# An antibody Fv against a Vagococcus recombinase

The target is a recombinase family protein from Vagococcus, possibly one domain of it (its residues carry no prefix): MKVGYTADSVAAISLREVCQEVSLIKPEDNNAAHFLEFIAKNVENEIVAFSLIDLNLQLIQLLPGLRLLHEQGKSLILLEKGVLGEISDEVTTSALYQMAVMEEEIMRSRTMEGIENARKKGLIAGRPKINERVVEKIRSLYASRQKTIREIADICGVSVGTAYKYATQEEKT

The starting Fv, with heavy (H:) and light (L:) chains each numbered sequentially: VH: EVQLVQSGPELKKPGASVKVSCKASGYNIIRYGMNWVRQAPGQGLEWMGWIHKKYDSITYADDFKGRFVFSLDTSVSTAYLQISSLKAEDTAVYYCERHTETSNWGQGTLVTVSS VL: DIQVTQSPSSLSASVGDRVTITCITSTDIDSVLNWYQQKPGKVPKLLISGASTLKPGVPSRFSGSGSGTDFTLTISSLQPEDVATYYCLQLYSSPLTFGQGTKVEIK

Computed backbone of the complex, before any changes:
């Protein structure tokens, strides 16, 4: 039995053409936990997504679900693969899982280095240097008083902590 | 060093106007936001709004829209708070605050509105 | 607007006591909250930024914790010079909102 997962009502139409059941979830509920829950409920079935773009989850958010699929020897079927179109779903799923694991390890390594540097300096460190254009955008958005700090962080592609830090940081003279 | 020096206390009658000054030294007043904060006698701190010249931003909290006007005179590095049609409930200490990670405050200006 | 409820409104404690002051916000503000100290007759002073970052020159007996909606300022061993009113300020979104303040006194 094929079961589909999407947060997009248009993609759900396409998924219903090939799937016996489609889980259409609210966009605000499309997260790592709900994806994992869906995989866990349906691990005995063939799990289908329209595309990686439609799935709209970052690689790290996919990791718990991909780990479960990997452990069960199952694949995520993609209806639209784009540039991956000649690669089997089995190989694609395995590659996504391995890349997600690598990203997790890189993030863990950066955190450990940042903890040691922060302990020595009394600061938290470990993030790549921020682009000065991004800093200026943070300051401009903050100054407008039209955005929450989370909105600024999301627009600028940084953490809330980084957004607040640069919004109030004094410039060096 | 950064210093914010505010004008002296004011005693006013209801219906008058007052203009509080906040002279900044030790930095460029254009580059950072200036908060205005009110504290009525025996009461807590209340954010009134801010002015940021670099980004051309002036924002007032809802209770301060209308009679309260923030301005800057960059030639003398001074921020101003003007209050028109003064009411008794405007009696308070008014602070300017340079809104940065160091948070520099003026010494406060007592405005007393009494008949 | 984000409401900030600070408690207690006042407290009286002995020198050496542990003092805890709480701020609760009406919505998740991540960690974007500052703590200020205002001693009698003085201007406010920033103690802690970003919920937990102690500013230079602030005694280590002061600490801040919390994220989301629940925030705490702790004085591990109250000293006579800590007599003040303490305020939290949410800076997550406009308008910026102070808590009502907590007056700390020595018994």
């Amino acid at each position: 039995m094929k079961v589909g997962y999407t947060a997009d009502s248009v993609a759900a139409i396409s998924l219903r053409e090939v799937c016996q059941e489609v889980s259409l979830i609210k966009p605000e509920d499309n997260n790592a936990a709900h994806f994992l829950e869906f995989i866990a409920k349906n691990v005995e079935n063939e799990i289908v997504a329209f595309s990686l773009i439609d799935l709209n989850l970052q690689l790290i958010q996919l990791l718990p679900g991909l780990r479960l699929l990997h452990e069960q020897g199952k694949s995520l079927i993609l209806l639209e693969k784009g540039v991956l179109g000649e690669i089997s779903d089995e190989v694609t799923t395995s590659a996504l899982y391995q890349m997600a694991v690598m990203e997790e390890e890189i993030m863990r390594s950066r955190t450990m280095e940042g903890i040691e540097n922060a302990r020595k300096k009394g600061l938290i460190a470990g993030r790549p240097k921020i682009n000065e254009r991004v800093v200026e955008k943070i300051r401009s958005l903050y100054a407008s008083r039209q955005k929450t700090i989370r909105e600024i962080a999301d627009i600028c592609g940084v953490s809330v902590g980084t957004a607040y830090k640069y919004a109030t940081q004094e410039e060096k003279t | 060093e950064v210093q914010l020096v505010q004008s002296g206390p004011e005693l006013k009658k209801p219906g008058a106007s007052v203009k509080v000054s906040c002279k900044a030294s030790g930095y460029n007043i254009i580059r950072y936001g200036m908060n205005w904060v009110r504290q009525a006698p025996g009461q807590g701190l209340e954010w009134m709004g801010w002015i940021h010249k670099k980004y051309d931003s002036i924002t007032y909290a809802d209770d301060f829209k209308g009679r309260f006007v923030f301005s800057l005179d960059t030639s003398v590095s001074t921020a101003y708070l003007q209050i028109s049609s003064l009411k008794a409930e405007d009696t308070a200490v008014y602070y300017c605050e340079r809104h940065t990670e160091t948070s520099n405050w003026g010494q406060g200006t007592l405005v007393t509105v009494s008949s | 607007d984000i409401q900030v409820t600070q408690s207690p409104s006042s407290l009286s404690a002995s020198v050496g006591d542990r003092v805890t002051i709480t701020c609760i916000t009406s919505t998740d503000i991540d960690s974007v909250l500052n703590w200020y100290q205002q001693k009698p007759g003085k201007v406010p002073k920033l103690l802690i930024s970003g919920a937990s970052t102690l500013k230079p020159g602030v005694p280590s007996r002061f600490s801040g914790s919390g994220s989301g909606t629940d925030f705490t300022l702790t004085i591990s061993s109250l000293q006579p010079e800590d007599v003040a009113t303490y305020y939290c300020l949410q800076l997550y979104s406009s308008p910026l909102t102070f808590g009502q303040g907590t007056k700390v006194e020595i018994k």

All structures and outcomes here are computed, so every statement about binding is a prediction and not a measurement.

## The heavy chain at E136 and E170

The first mutant is H:Y55→W/H:T102→G. H:Y55, in CDR-H2, hydrogen-bonds to E136 and lies against the helical residues E136, R139, S140 and A143, while H:T102, in CDR-H3, hydrogen-bonds to E170. The mutant ranks worse than the starting design, which remains the template. Tryptophan keeps the packing except at E136, where the hydrogen bond also disappears, and glycine bonds to E170 through its backbone. The missing tyrosine hydroxyl is a plausible cause, though either substitution could contribute.

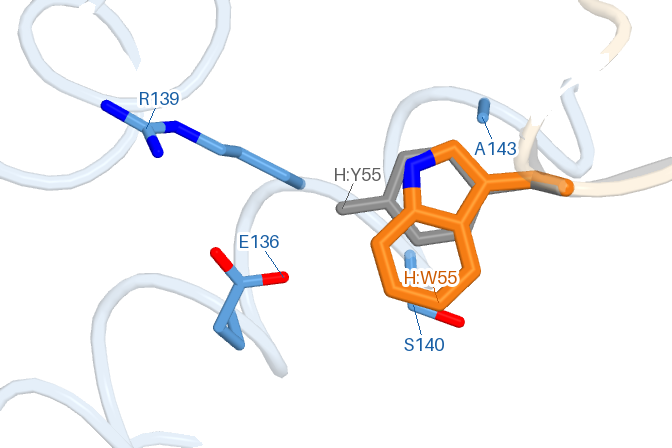
H:Y55→W beside E136, R139, S140 and A143, with the old binder laid onto the new pose; old side chains are gray, new ones orange and target residues blue. Throughout, dashed lines are the polar contacts of just the one model drawn; only those that persist from model to model count as bonds in the text.

H:T102→E/L:D30→S changes the same threonine together with a CDR-L1 aspartate that forms a salt bridge with R150 and touches V160. The modelled interaction gets weaker. H:E102 puts a negative charge near E170, L:S30 only grazes R150 and V160, and L:L96 loses contact with R145. Charge probably works against both substitutions, since one adds a repulsion and the other removes an attraction.

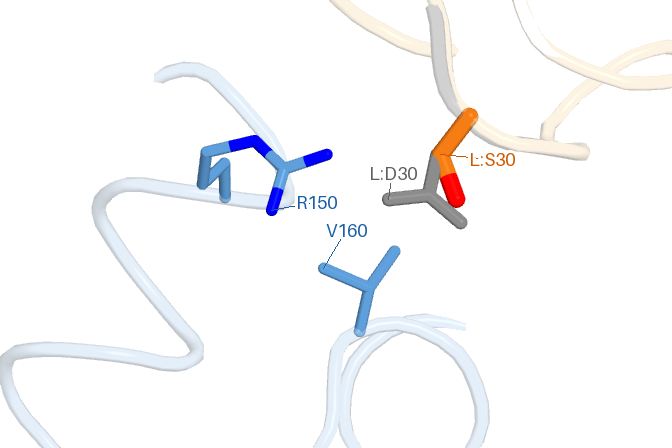
L:D30→S beside R150 and V160.

Next, H:Y55→R/L:L91→F replaces the tyrosine at E136 and a CDR-L3 leucine that rests on Y164. This mutant ranks far worse. Its pose is too uncertain to yield contacts. Arginine might be repelled by R139, or phenylalanine might crowd Y164, but both ideas are conjecture.

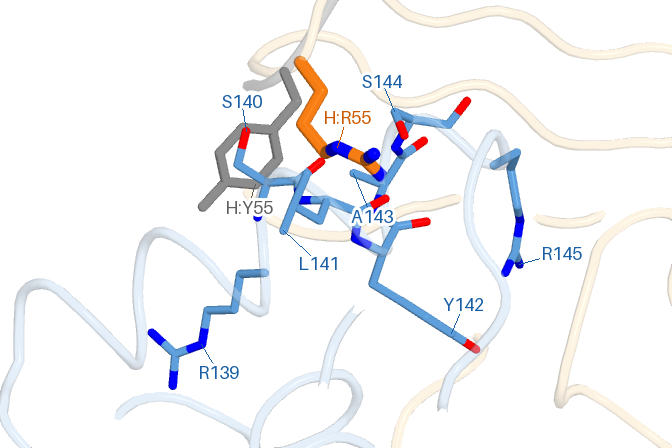
H:Y55→R laid onto the template's pose, beside target residues R139 through R145.

H:Y55→Q/L:D30→S again alters the partners of E136 and R150. The pair is predicted to be harmful, and no reliable pose emerges. Glutamine can form hydrogen bonds but offers no ring to lay against the helix, and serine cannot supply a salt bridge, so both sites may suffer.

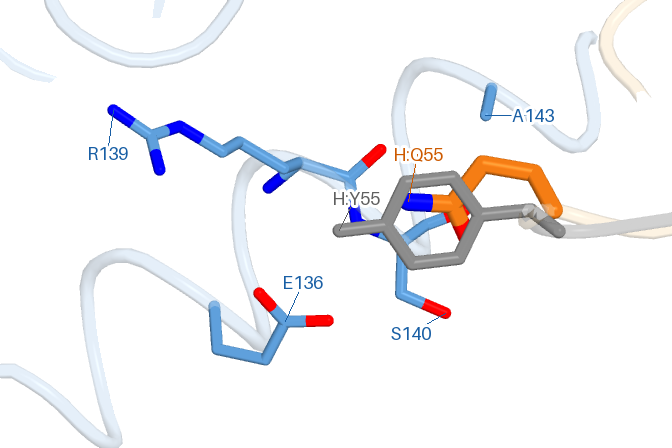
H:Y55→Q laid onto the template's pose, beside E136, R139, S140 and A143.

## The loops facing T148–R150 and the target's tail

In H:R31→D/L:Y92→W, the CDR-H1 arginine barely reaches E171. L:Y92, in CDR-L3, is more involved, covering T148, I149 and R150 and sharing a backbone hydrogen bond with I149. The modelled interaction becomes much weaker, and the complex cannot be placed with confidence. An aspartate near the acidic tail and a bulkier ring near R150 are both possible causes.

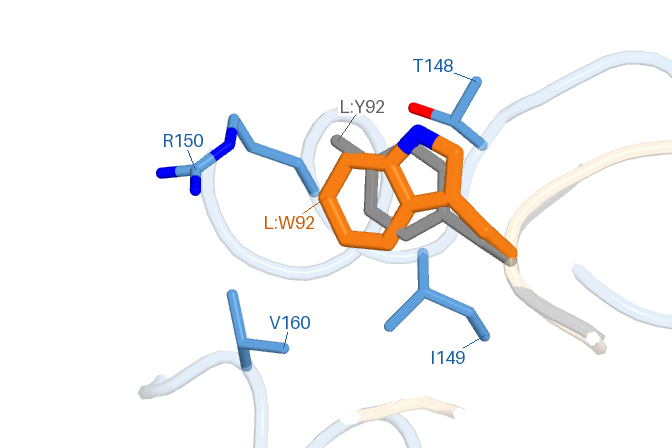
L:Y92→W beside T148, I149, R150 and V160.

H:T59→A/H:T102→K changes a CDR-H2 threonine that touches R145 and the threonine bonded to E170. The mutant ranks better and becomes the template. Alanine still touches R145, while lysine lies along E170 and forms a salt bridge with it. Elsewhere, H:W50 loses its hydrogen bond to the A143 backbone, H:T100 loses its bond to E170, and L:L96 leaves R145. The new charge pair is the likeliest benefit, consistent with the earlier glutamate result, but the alanine's share is unknown.

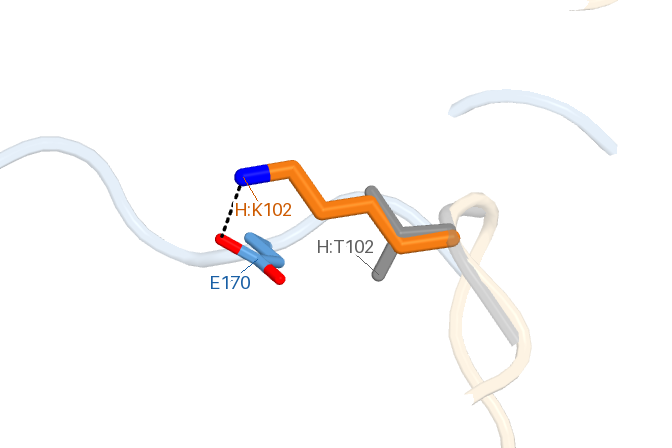
H:T102→K beside E170, with the old binder laid onto the new pose.

H:Y55→F/H:T100→S removes the hydroxyl that bonds to E136 and trims a threonine now resting on E170. The modelled interaction weakens. Phenylalanine keeps R139, S140 and A143 but loses E136, just as tryptophan did. H:S100 hydrogen-bonds to E170 and H:R31 settles against E171, yet H:K102 loses its salt bridge and H:E101 draws away from E170. The lost polar contacts probably outweigh the gains.

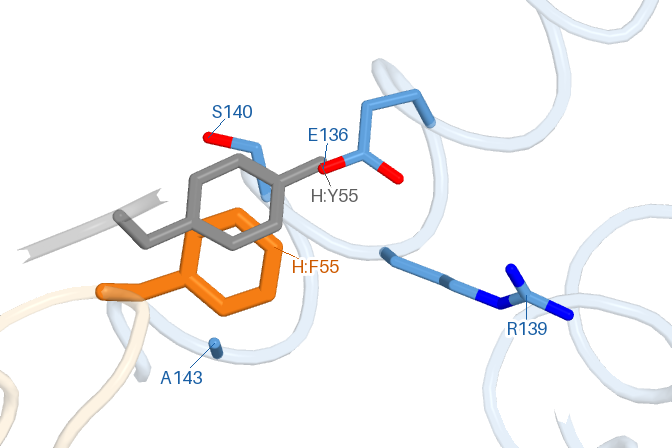
H:Y55→F beside E136, R139, S140 and A143.

L:D30→E/L:Y92→D changes both the aspartate paired with R150 and the tyrosine covering T148–R150. The prediction is that this is very harmful. L:E30 touches R150 and V160 but makes no salt bridge. L:D92 hydrogen-bonds to the backbone of I149 and R150, without the ring's packing. Negative charge near R150 seems insufficient unless the side chains also have the right reach and shape.

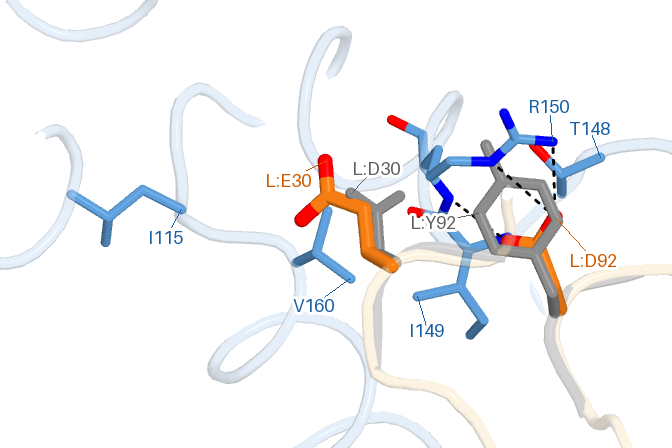
L:Y92→D and L:D30→E with I115, T148, I149, R150 and V160, the old binder laid onto the new pose.

## The light chain around Y164 and R150

H:Y32→S/L:S49→E replaces a CDR-H1 tyrosine that lies on E170 and bonds to the E171 backbone, along with a framework serine that has no steady target contact. The modelled interaction gets stronger, and this mutant becomes the template. H:S32 has no lasting contact, but L:E49 packs against Y164 and hydrogen-bonds to it. H:R31 and H:K54 now rest on E171, with H:K54 also close to the like charge of R139. The glutamate's longer reach may explain the gain, although removing the tyrosine may also let the tail settle differently.

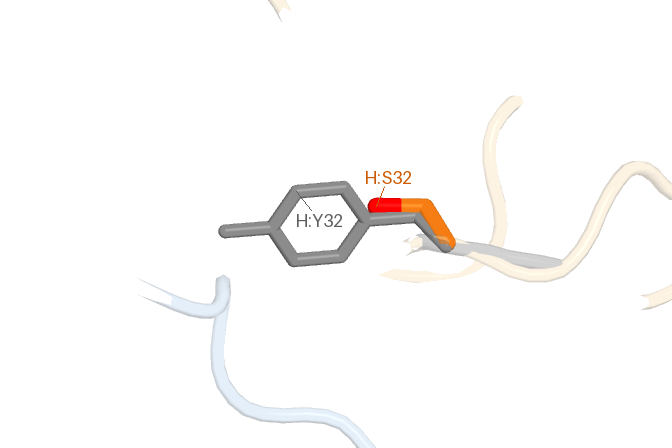
H:Y32→S, with the old binder laid onto the new pose and no target residue near enough to draw.

With L:G50→P/L:Y92→E, a CDR-L2 glycine that makes no steady contact changes alongside the tyrosine over T148–R150. The pair is predicted to be harmless, ranking about level with the template, which is kept. The pose shifts, and proline meets Y164. L:E92 retains packing on T148 and I149 and the I149 backbone bond, adding hydrogen bonds to T148 and the R150 backbone and a salt bridge with R150. The L:D28 backbone also bonds to R150, but L:D30 loses its salt bridge and L:S93 leaves T148. Gains and losses appear to cancel, with glutamate preserving packing that the shorter aspartate did not.

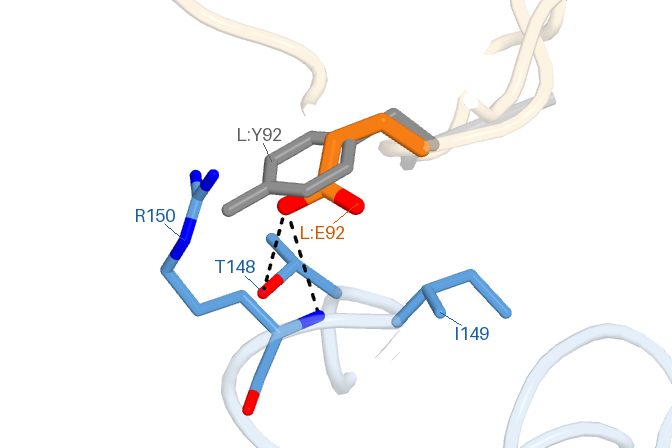
L:Y92→E beside T148, I149 and R150.

L:E49→S/L:Y92→W reverts the glutamate bonded to Y164 and enlarges the ring over T148–R150. This mutant ranks far below the template. Serine scarcely touches Y164. Tryptophan keeps the tyrosine's contacts and adds V160, but L:D30 loses its salt bridge with R150. The larger ring may disturb that pairing, on top of the loss at Y164.

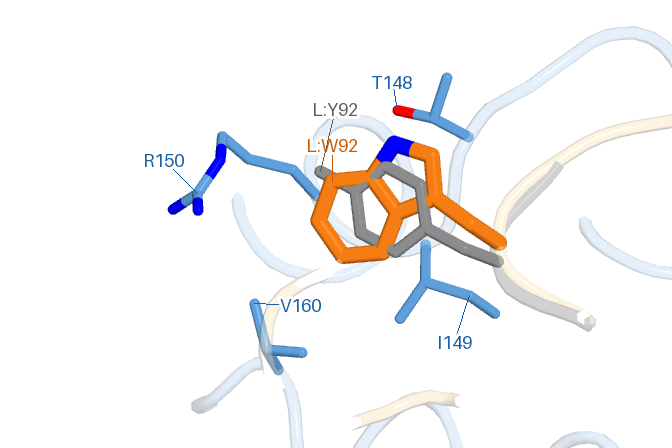
L:Y92→W beside T148, I149, R150 and V160.

## CDR-H3 and its light-chain neighbors

H:E101→S/L:E49→S combines the same reversion at Y164 with a CDR-H3 substitution. H:E101 shares a backbone hydrogen bond with T168, lies along Q169 and E170, and bonds to the E170 backbone despite their like charges. The modelled interaction is much weaker. H:S101 keeps only the T168 bond, and L:S49 again barely reaches Y164. Both serines are probably too short. The two reversions suggest that L:E49 matters, although neither tests it alone.

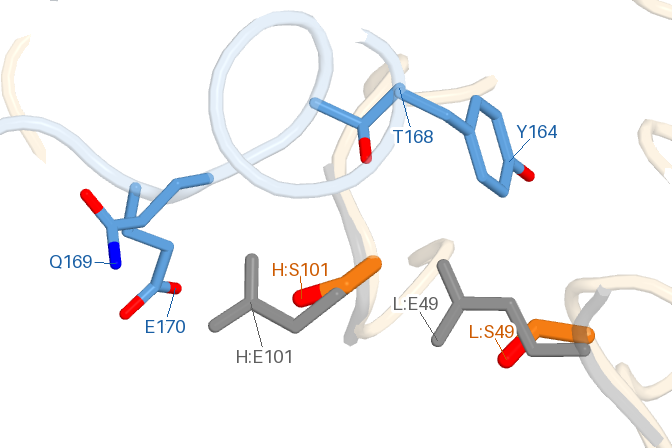
H:E101→S and L:E49→S with Y164, T168, Q169 and E170.

H:R98→Y/L:D30→N replaces the arginine salt-bridged to E170 and the aspartate salt-bridged to R150. The combination is predicted to be strongly harmful, and there is no trustworthy pose to inspect. Neutralizing charged partners on both chains is a reasonable explanation.

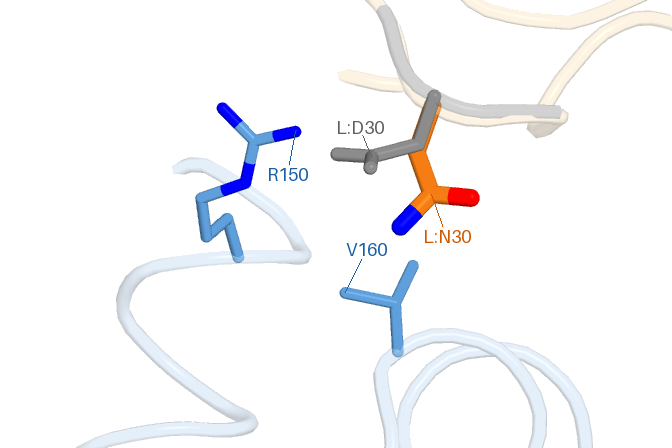
L:D30→N laid onto the template's pose, beside R150 and V160.

In H:H99→R/L:L91→V, the histidine packs against Y142 and hydrogen-bonds to it, and the leucine rests on Y164. The mutant ranks far worse. Arginine abandons Y142 and only brushes T168, H:K102 stops packing on E170, and valine still touches Y164. The loss at Y142 is the likelier cause, as a long, flexible side chain may not fit where the compact ring did.

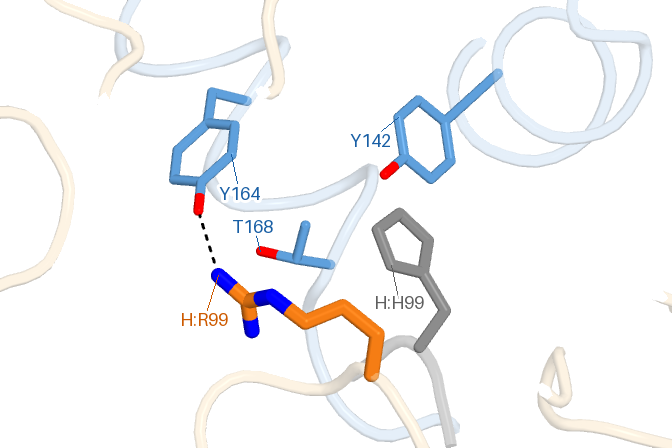
H:H99→R with Y142, Y164 and T168.

H:E101→D/L:S94→Q shortens the glutamate along Q169 and E170 and lengthens a CDR-L3 serine that touches R145. The modelled interaction weakens greatly. Aspartate keeps the hydrogen bonds, the Q169 contact and the like-charge approach to E170, but no longer packs on E170. Glutamine still touches R145, and H:K54 stops packing on E171. These modest changes do not readily explain so large a drop.

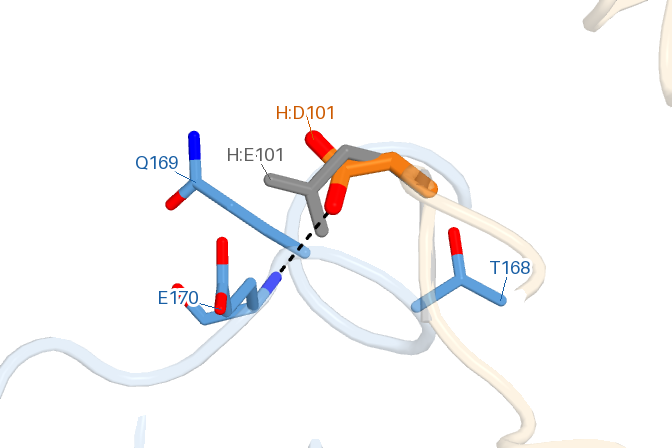
H:E101→D beside T168, Q169 and E170, with the old binder laid onto the new pose.

## The interface as a whole

The best design carries H:Y32→S/H:T59→A/H:T102→K/L:S49→E. It ranks far better than the start, and its predicted interface is moderately confident.

Its sequence is: VH: EVQLVQSGPELKKPGASVKVSCKASGYNIIRSGMNWVRQAPGQGLEWMGWIHKKYDSIAYADDFKGRFVFSLDTSVSTAYLQISSLKAEDTAVYYCERHTEKSNWGQGTLVTVSS VL: DIQVTQSPSSLSASVGDRVTITCITSTDIDSVLNWYQQKPGKVPKLLIEGASTLKPGVPSRFSGSGSGTDFTLTISSLQPEDVATYYCLQLYSSPLTFGQGTKVEIK

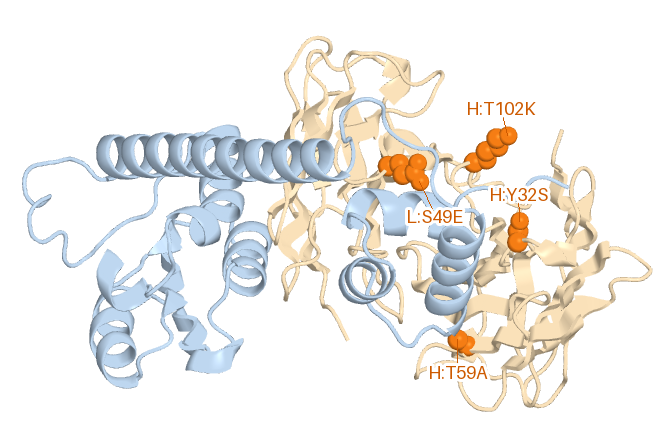
The final complex, with the target pale blue, the binder pale orange and the side chains that differ from the start as orange spheres.

Every substitution was tested in a pair, so the preferences at single positions are inferences. At the target's acidic tail, the predictions favor positive partners: H:R98 and H:K102 for E170, and H:K54 for E171 and the helical E136. They also favor a full-length glutamate at H:101 along Q169 and E170.

On the helix from E136 to A143, they favor tyrosine at H:55, supplying both ring and hydroxyl, and histidine at H:99 against Y142. H:W50 covers Y142, A143 and R145, and a small residue suffices at H:59.

On the light-chain side, the predictions favor glutamate at L:49 reaching Y164, alongside L:N34 and L:L91. R150 pairs with the aspartates L:D28 and L:D30. L:92 needs to pack on T148 and I149, with tyrosine retained and glutamate tolerated alongside L:P50.

They argue against an acid at H:102, replacing H:Y55, H:H99 or L:D30, neutralizing H:R98, shortening H:E101 or L:E49, and placing tryptophan or aspartate at L:92.